# Fitting a nanobody to a methionine-rich site on cytochrome c

How can one binder suit a surface that is partly greasy and partly charged? This site on a cytochrome c from Acidobacteriota sets flexible methionines and a leucine beside lysines, an aspartate and an asparagine. Covering nonpolar groups is generally favorable, whereas polar groups that lose their water need new partners.

Target sequence: MSLLRCTLPLVAVVATFSTAALAQDPPAEGKDLFKKNCVMCHGEDGAGSDMGKMLKVKDLRSKEIQDMTDDKIKDVIKNGNGSMPAFKGTFTDEQIDQLLKVIRSFKPKN

Starting nanobody sequence: EVQVVESGGGLVQPGGSLRLSCAASGFSISTIGVLMGWYRQAPGNQHERVAIISSGGDTKYPDSVKGRFTISRDNAKNTGYLQMNSLKSEDTAVYYCATFTLTRGGKFVEYWGQGTQVTVSS

Predicted structure:
Amino acid sequence: MSLLRCTLPLVAVVATFSTAALAQDPPAEGKDLFKKNCVMCHGEDGAGSDMGKMLKVKDLRSKEIQDMTDDKIKDVIKNGNGSMPAFKGTFTDEQIDQLLKVIRSFKPKN
Amino acid sequence: EVQVVESGGGLVQPGGSLRLSCAASGFSISTIGVLMGWYRQAPGNQHERVAIISSGGDTKYPDSVKGRFTISRDNAKNTGYLQMNSLKSEDTAVYYCATFTLTRGGKFVEYWGQGTQVTVSS
């Protein structure tokens, strides 16, 4: 039950004239799915864990991944790619959408 | 049916060498998503990874053994190896071979050998 964010109150950044627009927080259910199923290889920040890097896992924060279309990322989750296992039959389409939001949250801001 | 079996442990003098073997059965060590590693545990300590190798041949070592230990494998024999050179008393431990197979669901299935004692003592 992610609520709308309350972490950036109007008064919190009095000294900063540049409140950076933050990416919308991914749903809590998506974060839990990612932690249980993806972190072992991708790391909590999407950068790749030690063992994931041994398997050539790509950095989810990278331009290569973040420039992929939503449909392509969902396809990789469903059908796998190389050492990335297929999750077809494990996740519903809604759960895959939630995971996509988590993956997008790793995109560095400009 | 899936198992790994270590061999080659023993007593060795400081400065000596030892080669450990890890024979795998019930799966192929060359399969994509398989990692093979050597771990050691001395009394009172946690497991320490001393070497790991991917199916693609990439290797990693901690600083404590880098330059002295070499992990390798022979895919035709389905066997991994740990060559240990310039052994020190600090290397005394039980050495375990472990394999990590990536499964659906994004988790590793772990298979561990029973361990082989390496003792470095004069």
């Amino acid at each position: 039950m992610s609520l709308l964010r309350c972490t950036l109150p109007l008064v919190a950044v009095v000294a900063t004239f540049s409140t950076a627009a933050l990416a919308q927080d991914p749903p809590a259910e998506g974060k839990d799915l990612f932690k249980k199923n993806c972190v072992m290889c991708h790391g909590e920040d999407g950068a790749g864990s030690d063992m994931g890097k041994m398997l050539k896992v790509k950095d989810l924060r990278s331009k290569e991944i973040q420039d992929m279309t939503d449909d392509k990322i969902k396809d990789v989750i469903k059908n796998g790619n190389g050492s990335m296992p297929a999750f077809k039959g494990t996740f519903t389409d809604e759960q895959i959408d939630q995971l996509l939001k988590v993956i997008r949250s790793f995109k560095p801001k400009n | 049916e899936v198992q790994v079996v270590e061999s080659g442990g023993g007593l060795v003098q400081p400065g000596g060498s030892l080669r450990l073997s890890c024979a795998a059965s019930g799966f192929s060590i060359s399969t994509i998503g398989v990692l093979m590693g050597w771990y050691r545990q001395a009394p009172g300590n946690q497991h320490e990874r001393v070497a790991i190798i991917s199916s693609g041949g990439d290797t990693k070592y901690p600083d404590s053994v880098k330059g002295r230990f070499t992990i390798s494998r022979d895919n035709a024999k389905n066997t991994g190896y740990l060559q240990m050179n310039s052994l020190k008393s600090e290397d005394t431990a039980v050495y375990y071979c472990a394999t990590f197979t990536l499964t659906r669901g994004g988790k590793f299935v772990e298979y561990w050998g029973q361990g082989t004692q390496v003792t470095v003592s004069s």

Residues are numbered sequentially along each chain, without an antibody numbering scheme. All structures and binding changes here are computed predictions, and none is a laboratory measurement.

At the start, the nanobody's Leu35, Ile52, Phe100 and Phe108 rest on a helical patch formed by target Met40, Cys41, Met51, Met54 and Leu55. Its Arg49 and Asp58 form salt bridges with target Asp50 and Lys56, respectively. Each trial edits the best nanobody so far, called the working design, and is compared with it.

## Trial 1

What happens when Met36 to Leu, Gly56 to Asp and Gly105 to Ser are made together?

Predicted affinity stays about the same, and the edits are dropped. Nanobody position 36 has no lasting target contact either way. The new Asp56 only grazes target Lys56, forming no salt bridge despite the opposite charges, while Ser105 brushes target Asn37 and Phe87 much as glycine does.

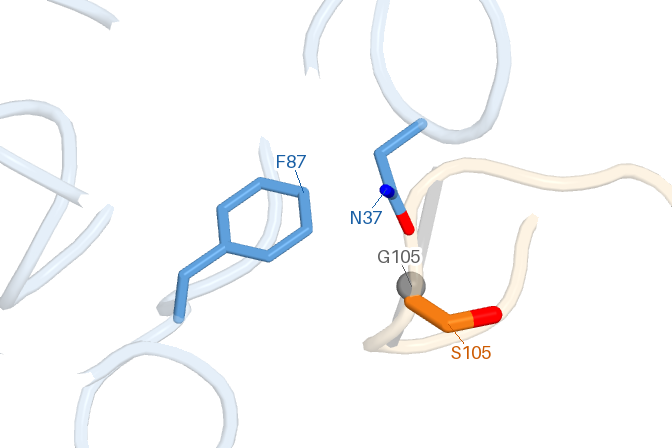
Gly105 to Ser, with the old residue in gray, the new in orange, and target Asn37 and Phe87 in blue. These views use one predicted model apiece and draw its polar contacts as dashes; a bond that most other predictions lack is treated as absent in the text.

## Trial 2

How does Ile52 to Val, in CDR2, affect the design?

Predicted affinity falls, so Ile52 stays. Isoleucine lies against target Met54, whereas the valine variant cannot be placed reliably on the target. Valine is also nonpolar and branched but has one carbon fewer, which suggests that reach matters here.

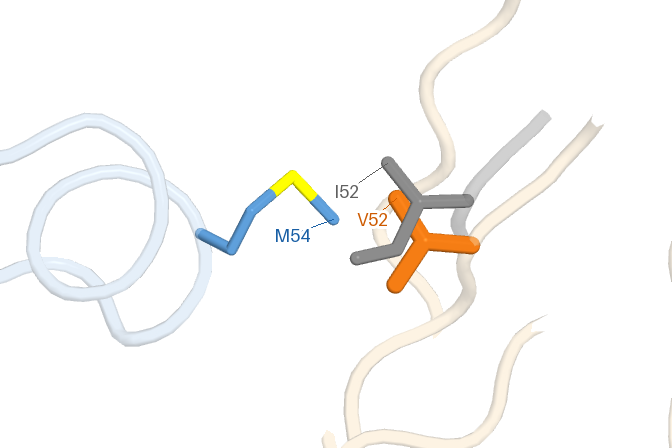
Ile52 to Val beside target Met54.

## Trial 3

What follows from pairing Ile32 to Ser in CDR1 with Lys60 to Gln in CDR2?

Predicted affinity is essentially unchanged, and the working design stands. Ile32's packing against target Ser83 dwindles to a light touch with serine, while Gln60 leans on target Met54 as lysine does. The methylene groups common to lysine and glutamine may be enough for that contact.

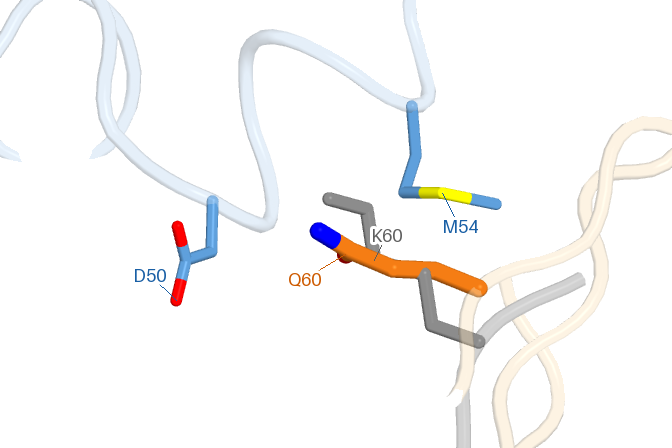
Lys60 to Gln near target Asp50 and Met54.

## Trial 4

How does the design respond to Ser54 to Ile in CDR2 and Lys107 to Leu in CDR3?

The result is a predicted loss, and neither edit is kept. Beforehand, Ser54 sits against target Met54, and Lys107 skims target Lys36 and Met40. Afterward, the binding geometry is uncertain. These positions may suit polar residues despite the nearby methionines, though either edit could be responsible.

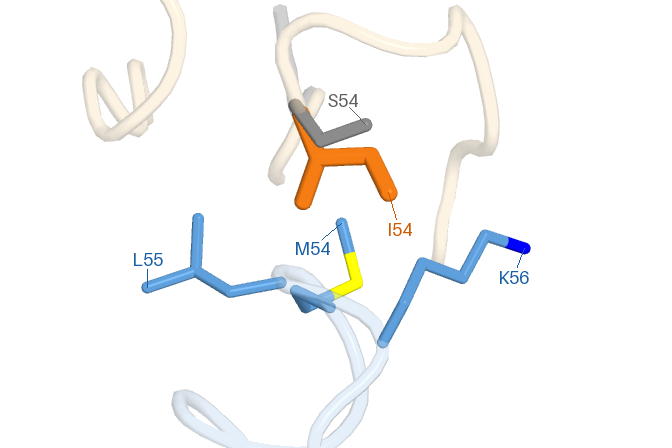
Ser54 to Ile, overlaid on the earlier pose, with target Met54, Leu55 and Lys56.

## Trial 5

What do Arg104 to Leu and Phe108 to Tyr do in CDR3?

Predicted affinity is lower, and both edits are discarded. Arg104 only just reaches target Pro85 and Ala86, but Phe108 nestles among target Met40, Cys41, Met51 and Leu55. The variant has no dependable pose. Burying tyrosine's hydroxyl among nonpolar groups is a plausible cost, although this trial does not isolate it.

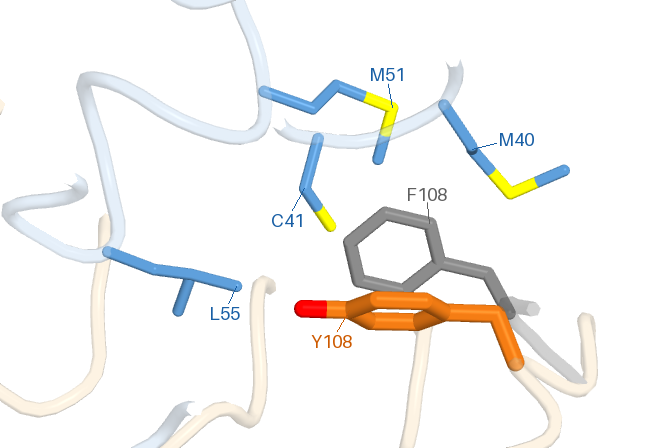
Phe108 to Tyr, superimposed on the earlier pose, among target Met40, Cys41, Met51 and Leu55.

## Trial 6

Where do Leu35 to Trp in CDR1 and Leu102 to Met in CDR3 lead?

They bring a predicted loss, so both leucines remain. Leu35 fits against target Met51, Met54 and Leu55, and Leu102 against target Cys41 and Pro85. Their replacements cannot be located with confidence. Since both are still hydrophobic, shape is the likelier problem, perhaps tryptophan's bulk.

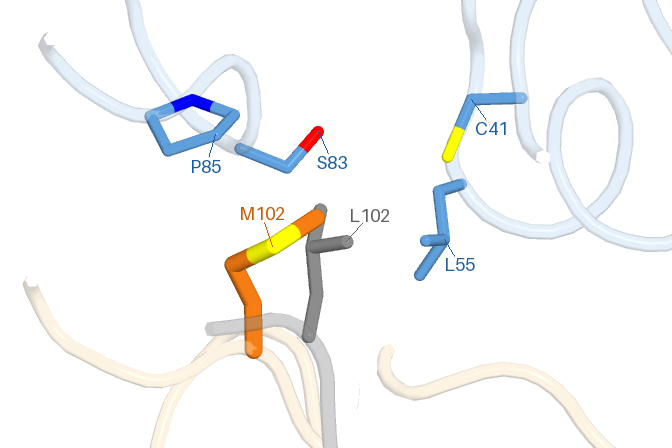
Leu102 to Met, laid over the earlier pose, with target Cys41, Leu55, Ser83 and Pro85.

## Trial 7

What is the combined effect of Ile32 to Thr, Ile53 to Leu and Phe108 to His?

Predicted affinity falls, leaving the working design as it is. Ile32 meets target Ser83, Ile53 grazes target Met54, and Phe108 covers the nonpolar patch, but the variant's contacts are unresolved. Histidine's smaller, more polar ring may suit that patch poorly, though the other edits could contribute.

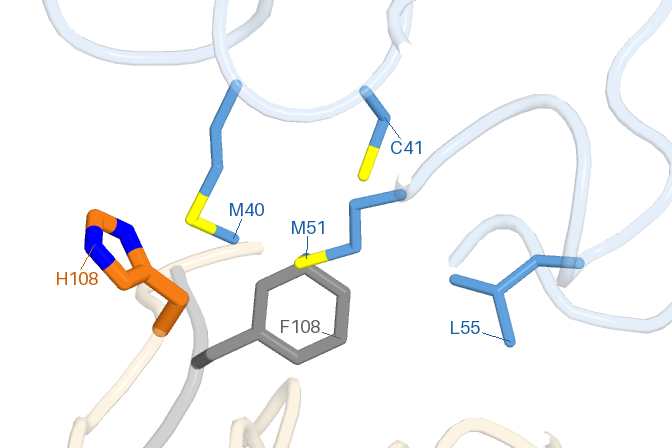
Phe108 to His amid target Met40, Cys41, Met51 and Leu55.

## Trial 8

How do the CDR3 edits Phe100 to Glu and Phe108 to Tyr fare?

Predicted affinity is lower, and the phenylalanines are retained. Both original rings press on target Met51, and no clear pose emerges once they are replaced. A carboxylate and a hydroxyl are probably costly to remove from water here, but their effects cannot be separated.

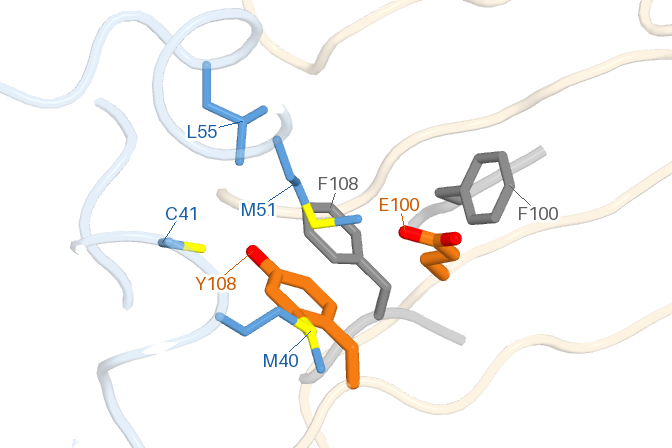
Phe100 to Glu and Phe108 to Tyr with target Met40, Cys41, Met51 and Leu55.

## Trial 9

What comes of combining Gly56 to Trp, Gly105 to Ser and Lys107 to Asn?

Predicted affinity rises sharply, and this becomes the working design. Where Gly56 has no steady contact, Trp56 lies against target Leu55 and Lys56, plausibly extending the nonpolar interface from CDR2. In CDR3, glancing contacts give way to hydrogen bonds: Ser105 makes a backbone hydrogen bond to target Asn37, and Asn107 bonds to the backbone of target Lys36.

No single edit can claim the gain. Ser105 also appears in trial 1 without its bond, so its role seems to depend on the accompanying edits.

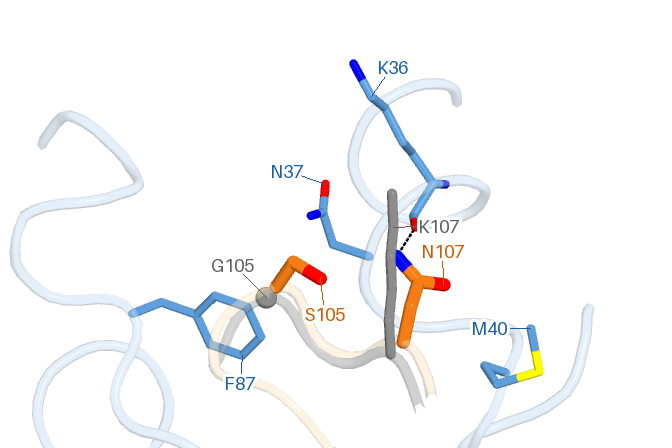
Gly105 to Ser and Lys107 to Asn beside target Lys36, Asn37, Met40 and Phe87.

## Trial 10

What does Phe108 to Ser do by itself?

It causes a large predicted loss and is rejected. The ring spanning target Met40, Cys41, Met51 and Leu55 is gone, and the nanobody's placement becomes uncertain. Small, polar serine presumably cannot fill that space. This isolated edit supports the suspicion about position 108 in trials 5, 7 and 8.

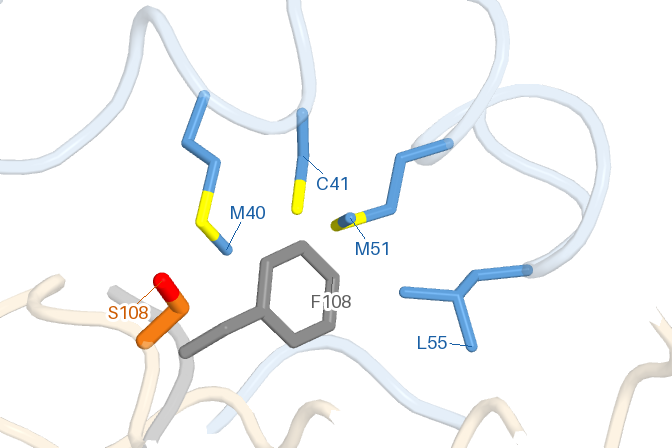
Phe108 to Ser facing target Met40, Cys41, Met51 and Leu55.

## Trial 11

How do Thr31 to Gly in CDR1 and Ser54 to Asn in CDR2 turn out?

Predicted affinity is higher, and both edits are carried forward. Ser54 by now only brushes target Met54, whereas Asn54 packs against it and hydrogen-bonds to its backbone. Nanobody Leu102 also gains contact with target Leu55. The amide's longer reach is an appealing explanation, but position 31, with no steady contact before or after, could act indirectly.

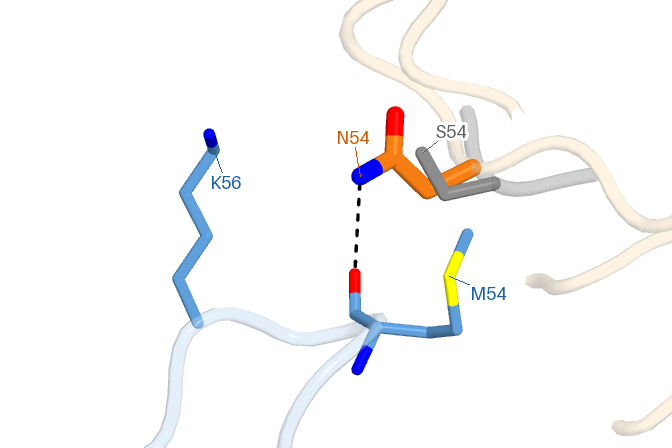
Ser54 to Asn next to target Met54 and Lys56.

## Trial 12

What is the effect of Arg104 to Gln in CDR3?

Predicted affinity holds roughly level, so Arg104 stays. Arginine lightly touches target Pro85 and Phe87, and glutamine is similarly loose against these and target Ala86 and Thr90. The positive charge appears to add little at this stage.

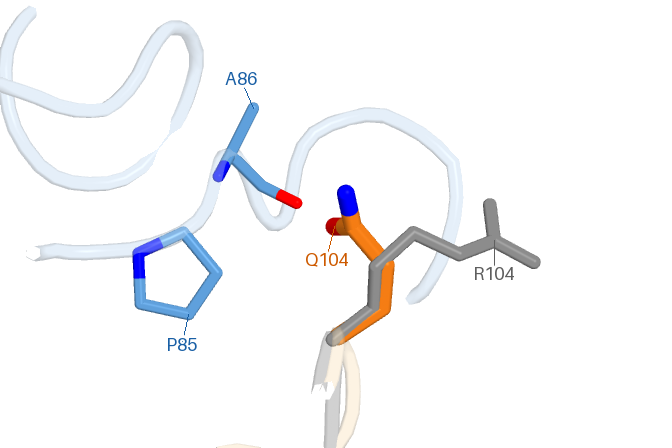
Arg104 to Gln near target Pro85 and Ala86.

## Trial 13

What results from Asn54 to Asp, Leu102 to Tyr and Phe108 to Leu?

Predicted affinity falls steeply, and none of the edits is adopted. In the working design, Asn54 bonds to the backbone of target Met54, while Leu102 and Phe108 both meet target Cys41 and Leu55. The variant yields no trustworthy pose. Each edit has a possible cost: aspartate lacks the amide's hydrogen-bond donor, tyrosine adds bulk, and leucine covers less than phenylalanine.

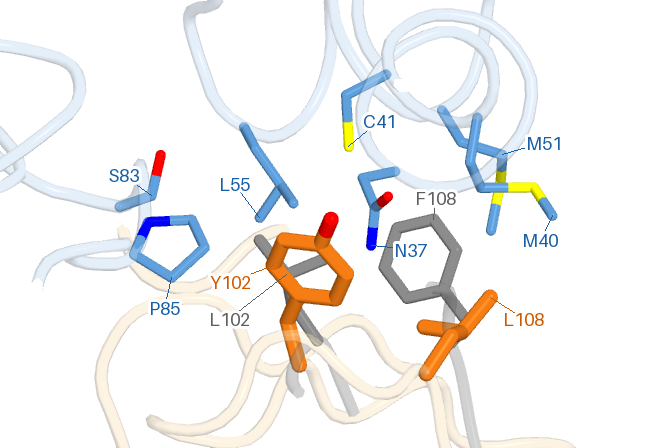
Leu102 to Tyr and Phe108 to Leu, overlaid on the earlier pose, with target residues including Met40, Cys41, Met51 and Leu55.

## Trial 14

How does the design take Lys60 to Ala, Arg104 to Ile and Ser105 to Thr?

Predicted affinity is much lower, and the edits are set aside. Lys60 now has a salt bridge to target Asp50 and packs against target Met54, but alanine keeps only a faint touch on the methionine. Thr105 lacks serine's backbone hydrogen bond to target Asn37, while position 104 stays loosely engaged. The lost interactions at 60 and 105 are the likelier causes.

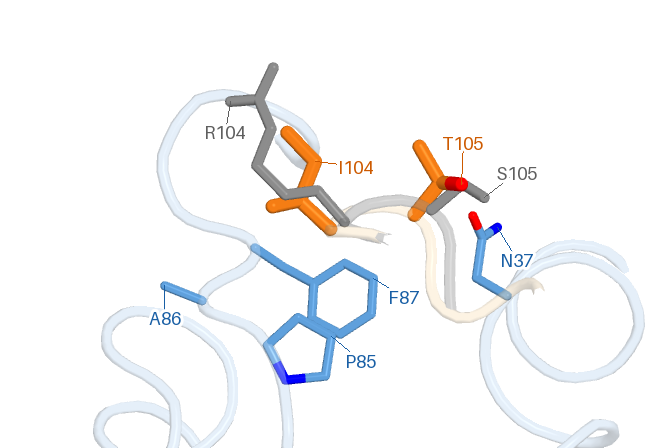
Arg104 to Ile and Ser105 to Thr alongside target Asn37, Pro85, Ala86 and Phe87.

## Trial 15

What happens with Leu35 to Arg in CDR1?

A large predicted loss follows, so Leu35 is kept. Leucine sits against target Met51, Met54 and Leu55, while the arginine variant has no well-defined placement. A long, charged side chain probably fits badly among these nonpolar groups. Together with the tryptophan of trial 6, this suggests a preference for a medium-sized hydrophobic residue.

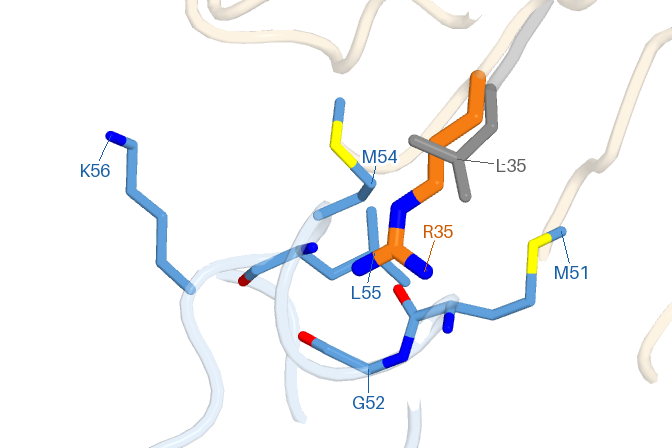
Leu35 to Arg, superimposed on the earlier pose, with target Met51, Gly52, Met54, Leu55 and Lys56.

## Trial 16

How does Thr101 to Val, in CDR3, play out?

It gives a predicted gain and joins the working design. Neither residue contacts the target steadily, and neighboring Leu102 loses its packing against target Cys41 and Leu55, so the contacts do not explain the result. Exchanging a hydroxyl for a methyl group might influence the loop's own shape.

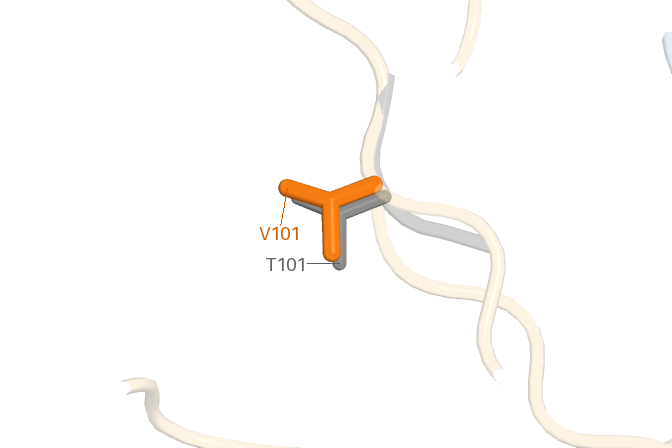
Thr101 to Val, with no target residue close enough to draw.

## Trial 17

What do Leu102 to Ile, Ser105 to Ala and Asn107 to Phe do together?

Predicted affinity falls a long way, and the working design is unchanged. Position 102 shifts its packing from target Pro85 to target Cys41. Ala105 loses the hydrogen bond to target Asn37, and Phe107 trades the bond to target Lys36's backbone for slight contact with target Met40. The missing bonds plausibly matter, although no edit is tested alone.

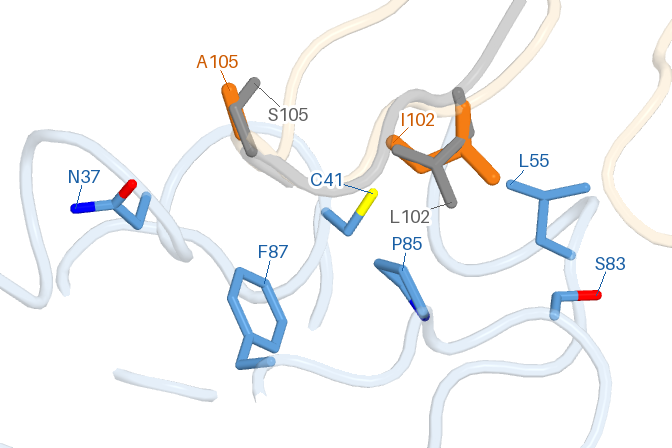
Leu102 to Ile and Ser105 to Ala with target residues including Asn37, Cys41 and Pro85.

## Trial 18

Where do Asp58 to Ile in CDR2 and Phe100 to Ile in CDR3 leave the design?

Predicted affinity is far lower, so neither edit is kept. Asp58 pairs with target Lys56, and Phe100 rests on target Met51, but the variant's arrangement is unclear. Isoleucine can neither form a salt bridge nor reproduce a flat ring, and either shortcoming could account for the loss.

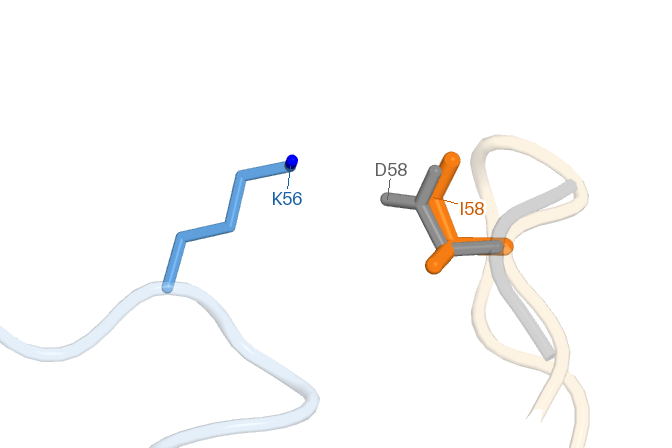
Asp58 to Ile, laid over the earlier pose, beside target Lys56.

## Trial 19

What does Asp58 to Glu do on its own?

Predicted affinity is about the same, and Asp58 remains. Both acids form the salt bridge to target Lys56. Lysine's flexibility may accommodate glutamate's extra methylene, suggesting that charge matters more here than exact length.

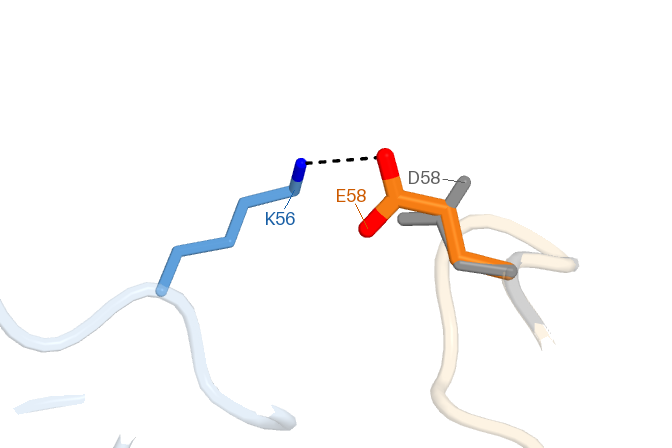
Asp58 to Glu beside target Lys56.

## The final design and what the target favors

The best design overall is the one from trial 16, whose predicted affinity is far higher than the starting nanobody's. It carries Thr31 to Gly, Ser54 to Asn, Gly56 to Trp, Thr101 to Val, Gly105 to Ser and Lys107 to Asn, and its interface is modelled with confidence.

Final sequence: EVQVVESGGGLVQPGGSLRLSCAASGFSISGIGVLMGWYRQAPGNQHERVAIINSWGDTKYPDSVKGRFTISRDNAKNTGYLQMNSLKSEDTAVYYCATFVLTRSGNFVEYWGQGTQVTVSS

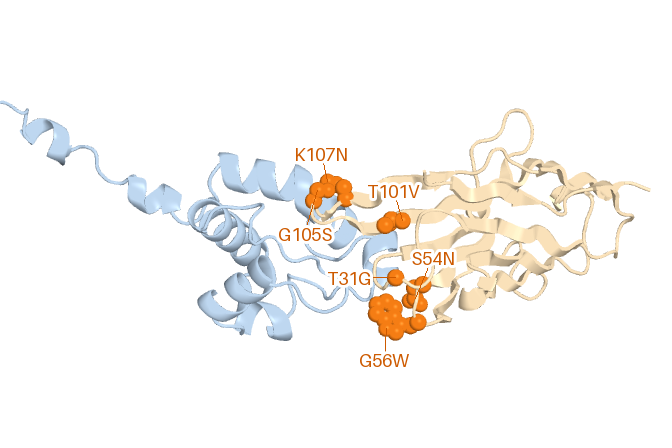
The whole final complex, with the target pale blue, the nanobody pale orange, and side chains that differ from the start as orange spheres.

The predictions favor a closely fitted nonpolar core over the target's methionine-rich helices. On the nanobody, that means aliphatic Leu35 and Ile52 with aromatic Phe100 and Phe108, extended by Trp56. Ile32 and Leu102 cover target Ser83 and Pro85, and valine is preferred to threonine at 101 despite having no steady contact.

Around this core, they favor compact, neutral polar residues, with Asn54, Ser105 and Asn107 hydrogen-bonding to target Met54, Asn37 and Lys36, respectively. Nanobody Arg49 and either acid at 58 complement target Asp50 and Lys56, and a long side chain at 60 reaches target Met54. Arg104 finally bonds to the backbone of target Ala86 and Lys88, although glutamine is tolerated there earlier.

The clearest things to avoid are shortening Ile52, putting arginine at 35 and replacing the Phe108 ring with a small polar group. Combined edits also caution against polar rings at 108, losing the ring at 100, and making positions 54, 58 or 107 hydrophobic.